Interviewer: A lone tryptophan sits at one edge of this largely helical site, on a DUF3144 domain-containing protein from Rhodospirillales.

The target sequence is: MTVGQRRTDDTAGVLPPQEGLANLRSELLLTLPRLLNRAMQGYSRFAAGCPPDDPKGFVAYQAGCRAALSHVQLLVKLAHWARANGLDEPPEFDADRLDGLIREAEDALRNETIDDQ

The starting minibinder, with 65 residues, is: NKIKKIERLIELFEELMIALLQLIYSIQKDGDEDPDEAAIDKIRHILIILNKLYPKVQKIAKKAQ

The predicted pose of the binder on its target:
């Protein structure tokens, strides 16, 4: 009987309990097991590669391993948050620093077409 | 040089990861007088960046080997 109405009419005067964050949490709970498994496989593939015997090559190899492990760490921390809100409160949030990090990361990704040639 | 670029990209990944978690907790901590769709969109954007960033580091690292 109801036409796919999304209850937006009912929210007048009601403070929603972080519906957007709750939706993100639910989405992560559904997807994180697969994402974590893929991330661990990615680490294993990279680490199984033959490490170079020259110093610069070895540092690059270690950096690749570290990047894969940092990705696994991210997914573990997100899973911990999604299931139980985490046990430790992180340091103070800094919006200006975050925006700077985003900008630098976007610039780095933009340069990927040059590096990939 | 490529090693310096790789080192900065890893630091950037790790710093952005920490900052993302700080953002999530700050949203929870501030109470929620207002819906924060812009902040949720930012969280999703950062996750996309991180998912692209780590394989780029690995690709550059493989080329530098």
């Amino acid at each position: 009987m109801t036409v796919g109405q999304r209850r937006t009419d009912d929210t007048a005067g009601v403070l929603p309990p972080q519906e957007g964050l709750a939706n993100l949490r639910s989405e992560l709970l559904l997807t994180l097991p697969r994402l974590l498994n893929r991330a661990m496989q990615g680490y294993s593939r990279f680490a199984a590669g033959c490490p170079p015997d020259d110093p610069k090559g070895f540092v690059a190899y270690q950096a690749g391993c570290r990047a894969a492990l940092s990705h696994v760490q991210l997914l573990v921390k997100l899973a911990h948050w999604a299931r139980a809100n985490g046990l430790d409160e992180p340091p103070e949030f800094d919006a200006d620093r975050l925006d700077g990090l985003i900008r630098e990361a976007e610039d780095a990704l933009r340069n990927e077409t040059i590096d990939d040639q | 040089n490529k090693i310096k670029k790789i080192e900065r990209l890893i630091e950037l990944f790790e710093e952005l990861m920490i900052a993302l978690l700080q953002l999530i907790y700050s949203i929870q901590k501030d109470g929620d007088e207002d819906p924060d769709e812009a902040a949720i969109d930012k969280i999703r954007h950062i996750l996309i960046i991180l998912n692209k960033l780590y394989p780029k580091v690995q690709k550059i690292a493989k080329k530098a080997q």

What kind of evidence do we have?

Designer: Every structure and binding effect here is predicted by computer, not measured in a laboratory. All mutations are in the binder, and each round builds on the best design so far.

Interviewer: We begin with tyrosine in place of Leu21.

Designer: Predicted affinity decreases sharply. The leucine rests against target Lys77. Tyrosine also reaches target Leu74, Leu87, Pro90 and the Asp88 backbone, but binder Lys5 loses its salt bridge to target Asp115. The local gains don't explain the drop.

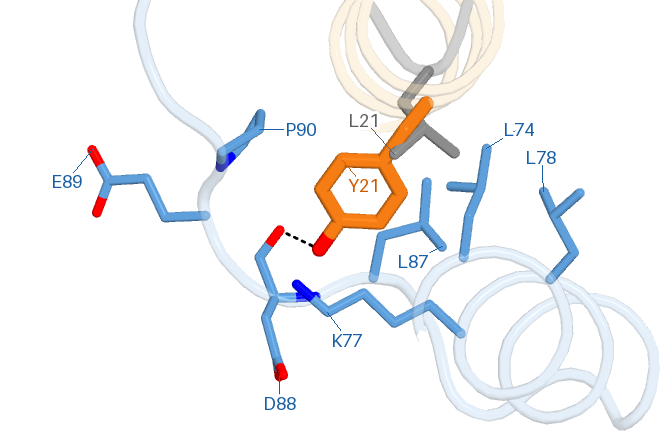
Tyrosine in place of Leu21 near target Leu74, Lys77 and Asp88, with the old side chain gray, the new orange and the target blue. The close-ups each come from a single predicted structure, whose polar contacts are dashed; the description keeps to bonds found in a majority of the models.

Interviewer: What about histidine in place of Glu14?

Designer: That brings a large decrease in predicted affinity. Glutamate forms a salt bridge with target Arg66 and a hydrogen bond with Ser70. Histidine, shorter and mostly neutral, makes neither, which suggests the negative charge matters.

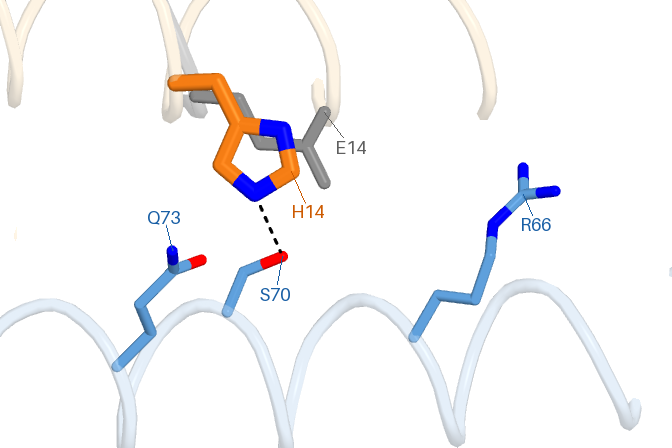
Histidine in place of Glu14, with target Arg66, Ser70 and Gln73.

Interviewer: Next come isoleucine in place of Glu15, lysine in place of Gln28, glutamine in place of Lys52 and histidine in place of Lys63.

Designer: Predicted affinity decreases steeply, and the binder has no reliable placement. The original residues pair with target Arg97, hydrogen-bond to Trp81, touch Leu109 and pair with Asp116, respectively. Losing two charge pairs could contribute, but no mutation is isolated.

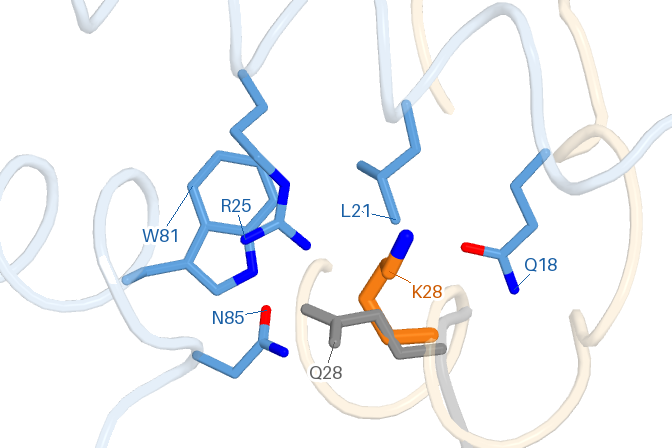
Lysine in place of Gln28, overlaid on the earlier pose near target Leu21 and Trp81.

Interviewer: And lysine in place of Glu7, methionine in place of Gln22, and glutamate in place of both Lys52 and Lys63?

Designer: Again predicted affinity decreases greatly. Position 7 makes no lasting contact either way, while 22 and 52 still touch target Phe93 and Leu109. Binder positions 59 and 63, however, both lose salt bridges to target Asp116. The new glutamates may be repelled by the target's acidic tail.

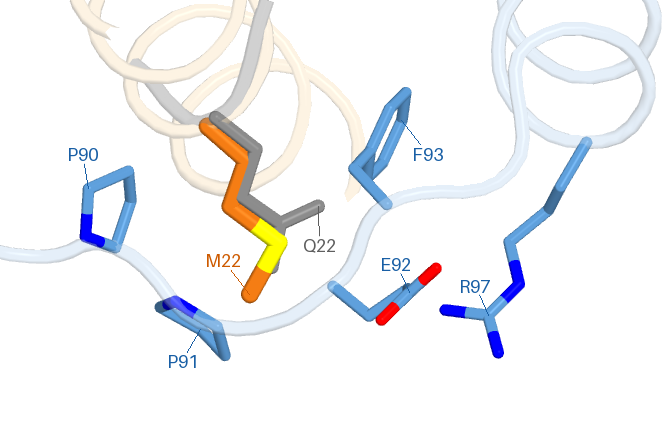
Methionine in place of Gln22, beside target Pro90, Pro91 and Phe93.

Interviewer: How does glutamate in place of Asn51 fare?

Designer: Predicted affinity increases, making this the best design so far. Glutamate keeps asparagine's hydrogen bond to target His71 and adds contact with Leu35. Its extra length probably helps, and its charge may suit nearby target Arg38.

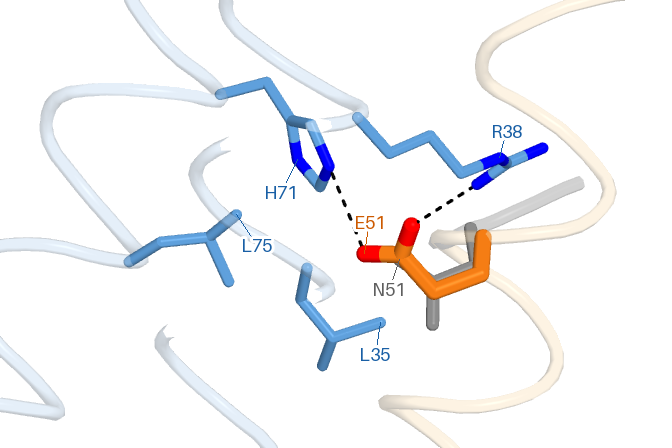
Glutamate in place of Asn51, among target Leu35, Arg38 and His71.

Interviewer: Now take lysine in place of Met17, tyrosine in place of Leu21, tyrosine in place of Lys42 and methionine in place of Arg44.

Designer: The decrease in predicted affinity is large, with no dependable binding arrangement. Binder Met17 and Leu21 both lie against target Leu74, while Lys42 and Arg44 pair with target Asp99 and Glu27. The set removes both pairs, puts charge on a hydrophobic patch and repeats an unfavorable tyrosine, so there are several possible causes.

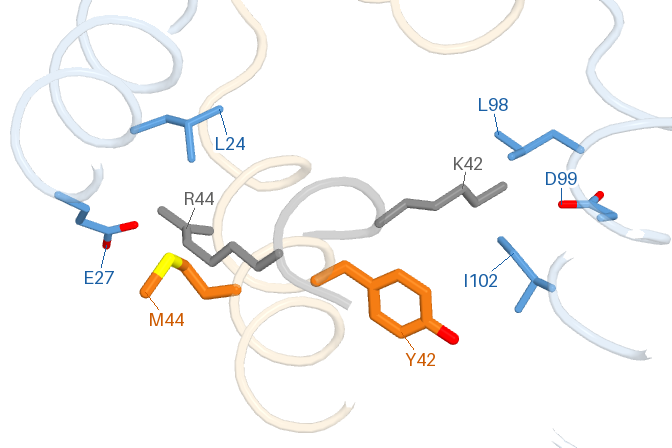
Tyrosine in place of Lys42 and methionine in place of Arg44, overlaid on the earlier pose near target Asp99 and Glu27.

Interviewer: What happens with tyrosine in place of Arg8?

Designer: Predicted affinity decreases. Tyrosine touches and hydrogen-bonds to target Glu104, but arginine forms a salt bridge there. A neutral partner seems a poorer match for that carboxylate.

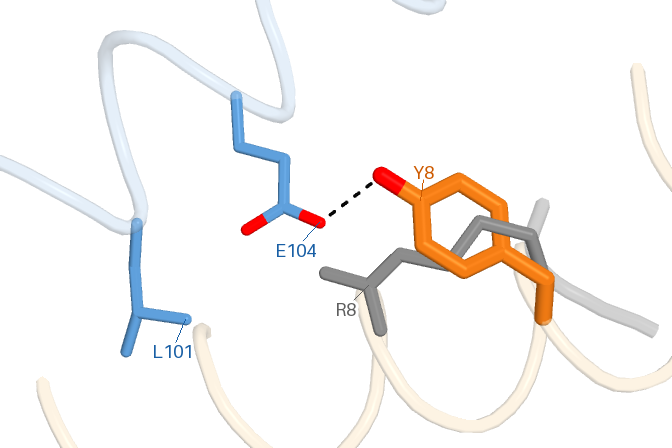
Tyrosine in place of Arg8, with target Leu101 and Glu104.

Interviewer: Consider isoleucine in place of both Met17 and Leu21, leucine in place of Tyr54 and arginine in place of Lys63.

Designer: Predicted affinity decreases substantially. Position 17 loses target His71, and position 21 keeps only target Leu74. Leucine cannot make tyrosine's hydrogen bonds to the backbone of target Ala39 and Tyr43, and binder Glu51 also loses its hold. Arginine's new contact with target Gln117 apparently cannot compensate.

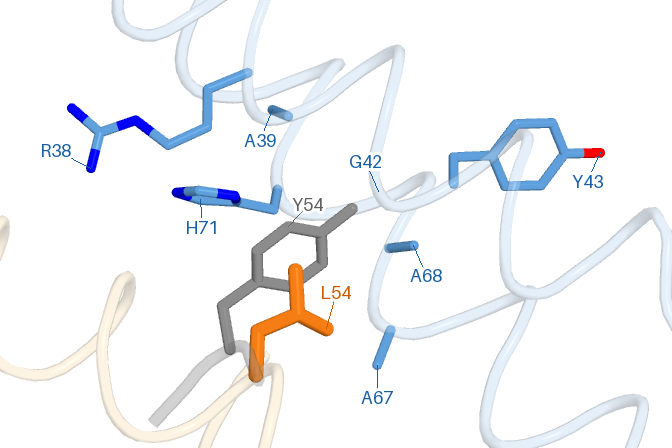
Leucine in place of Tyr54, among target Ala39, Tyr43, Ala68 and His71.

Interviewer: Then phenylalanine in place of Met17, arginine in place of Leu20, lysine in place of Leu53 and arginine in place of Gln58?

Designer: Predicted affinity decreases heavily, and the complex is too uncertain to read. Binder Leu20 and Leu53 normally meet target Leu74 and Leu109, and Gln58 sits against target Gly42. Burying positive charges at such nonpolar spots is plausibly costly.

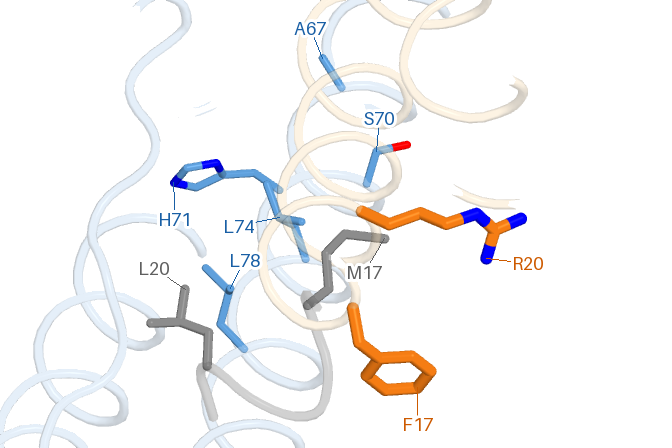
Phenylalanine in place of Met17 and arginine in place of Leu20, near target His71, Leu74 and Leu78.

Interviewer: What does glycine in place of Ala19 do?

Designer: Predicted affinity is essentially unchanged, and alanine stays. Its methyl group only grazes target Leu98 and Leu101, and glycine still brushes Leu98, so there seems little to lose.

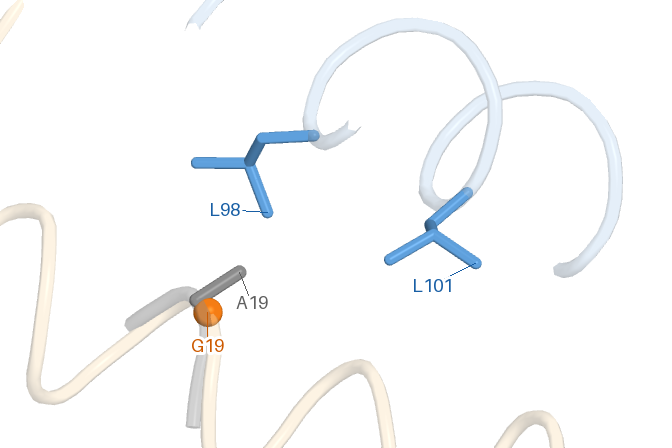
Glycine in place of Ala19, beside target Leu98 and Leu101.

Interviewer: How about isoleucine in place of Arg8, serine in place of Ala19, proline in place of Lys42 and alanine in place of Pro55?

Designer: Together they decrease predicted affinity. The salt bridges from positions 8 and 42 to target Glu104 and Asp99 vanish, a likely cause, and proline may also strain the helix. Serine only skims the target, and position 55 has no stable contact before or after.

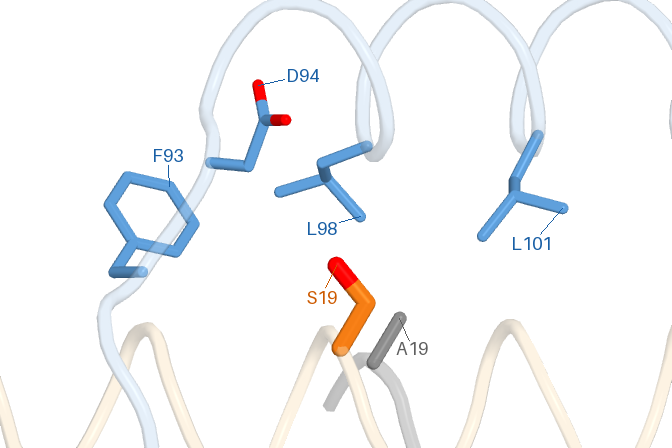
Serine in place of Ala19, near target Phe93, Asp94, Leu98 and Leu101.

Interviewer: And glutamate in place of Asp32?

Designer: Predicted affinity holds about level, so the mutation is not kept. This loop position goes from no lasting contact to a faint brush with target Pro17, with the same charge.

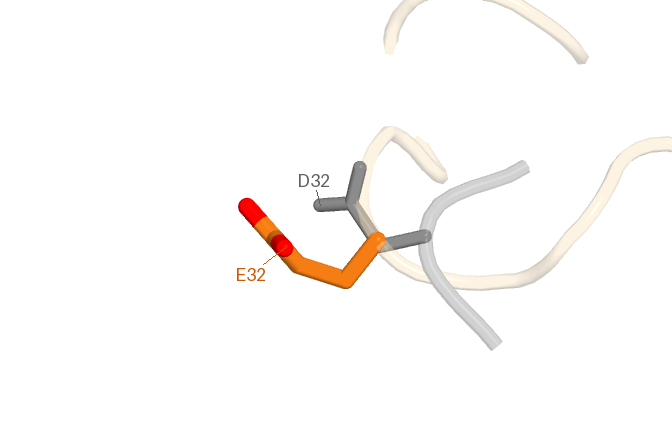
Glutamate in place of Asp32, with no target residue close enough to draw.

Interviewer: Next are isoleucine in place of Leu12, alanine in place of Phe13, phenylalanine in place of Arg44 and valine in place of Tyr54.

Designer: Predicted affinity stays about the same, and none is carried forward. Position 12 loses target Leu101, position 13 loses Ala67 and His71, and positions 51 and 54 lose their hydrogen bonds. Position 44 trades its salt bridge for packing against target Glu27, Leu28 and Thr31. That may offset the losses, but the contacts don't settle it.

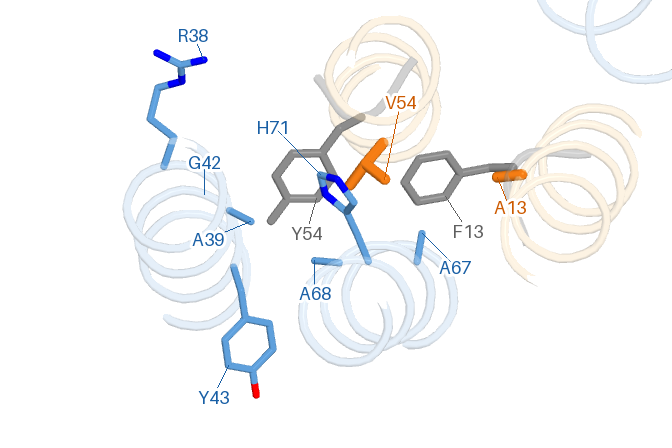
Valine in place of Tyr54 and alanine in place of Phe13, around target Ala39, Ala67 and His71.

Interviewer: What about arginine in place of Lys5, glutamate in place of Ser26, and leucine in place of both Gln58 and Ile60?

Designer: Predicted affinity increases, and all four join the best design so far. Arginine preserves the salt bridge to target Asp115, while position 26 loses target Phe93. Leu58 exchanges a backbone hydrogen bond to target Gly42 for packing across Gly42, Phe46 and Gly64, and Leu60 newly reaches target Glu112. Glycines leave room on a helix face that leucine could fill, though the credit cannot be assigned to one mutation.

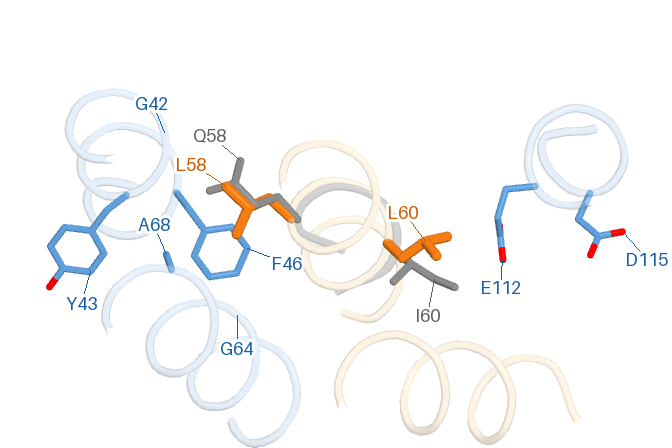
Leucine in place of Gln58 and Ile60, with target Gly42, Phe46, Gly64 and Glu112.

Interviewer: Now phenylalanine in place of Met17, tyrosine in place of Leu20, valine in place of Leu23 and arginine in place of Lys56.

Designer: There is a steep decrease in predicted affinity, and no trustworthy placement. The original residues cover target Leu74, Leu98 and Leu109. Two aromatic rings may crowd the space around Leu74.

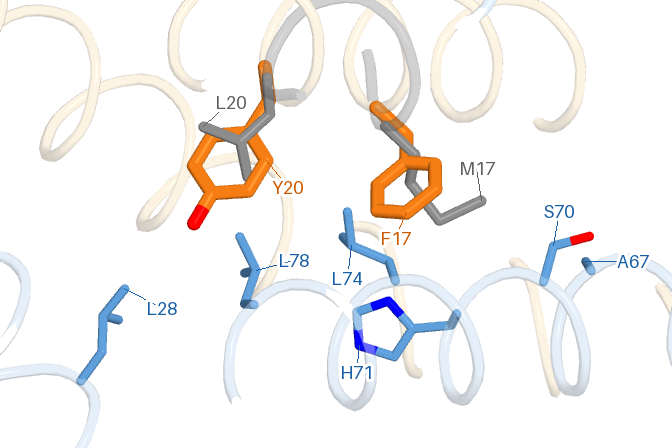
Phenylalanine in place of Met17 and tyrosine in place of Leu20, overlaid on the earlier pose near target His71 and Leu74.

Interviewer: And phenylalanine in place of both Glu15 and Met17, glutamine in place of Ile24 and methionine in place of Lys42?

Designer: Predicted affinity decreases markedly, leaving the binder's position unresolved. The mutations remove the charges facing target Arg97 and Asp99, enlarge position 17, and make position 24 polar where it meets target Trp81 and Leu87. Any of these could contribute.

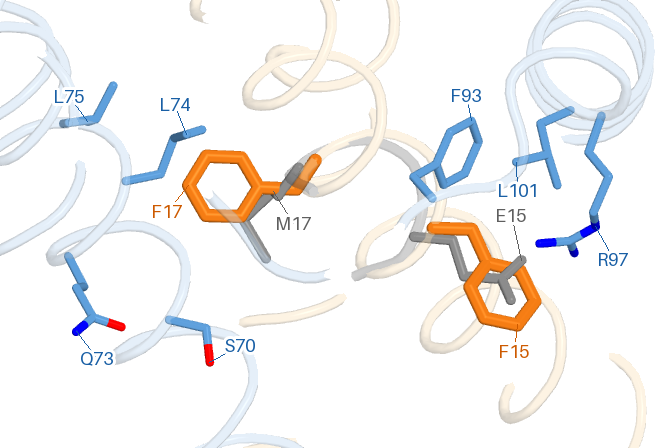
Phenylalanine in place of Met17 and Glu15, overlaid on the earlier pose near target Leu74 and Arg97.

Interviewer: Which design comes out best overall?

Designer: The one carrying Arg5, Glu26, Glu51, Leu58 and Leu60, whose predicted affinity is far above the starting design's.

Its sequence is: NKIKRIERLIELFEELMIALLQLIYEIQKDGDEDPDEAAIDKIRHILIILEKLYPKVLKLAKKAQ

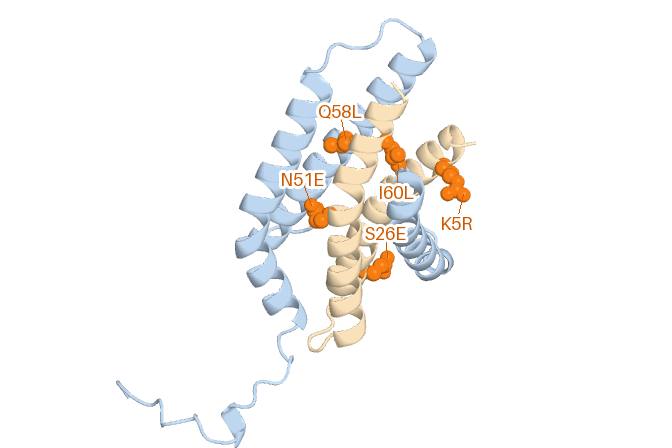
The final complex, with the target pale blue, the binder pale orange and side chains that differ from the start as orange spheres.

Interviewer: So what does this target want from a binder?

Designer: The predictions favor a nonaromatic, hydrophobic center: binder Met17, Leu20 and Leu21 against target Leu74, with Ile24 against Trp81. Every set that replaces Met17 fares much worse, although it never changes alone. Binder Glu51 suits target His71 and, in the final model, forms a salt bridge with Arg38. Binder Leu58 fits the patch around target Phe46.

Around that center they favor complementary charges. Binder Glu14 and Glu15 face target Arg66 and Arg97, while binder Arg5, Arg8, Lys42 and Lys59 face target Asp115, Glu104, Asp99 and Asp116. Positions 19 and 32 tolerate small changes, and 12, 13, 44 and 54 can change together. The predictions argue against tyrosine at 21, removing the charge at 8 or 14 and, less certainly, extra bulk or charge beside target Leu74 or acidic residues near the target's acidic tail.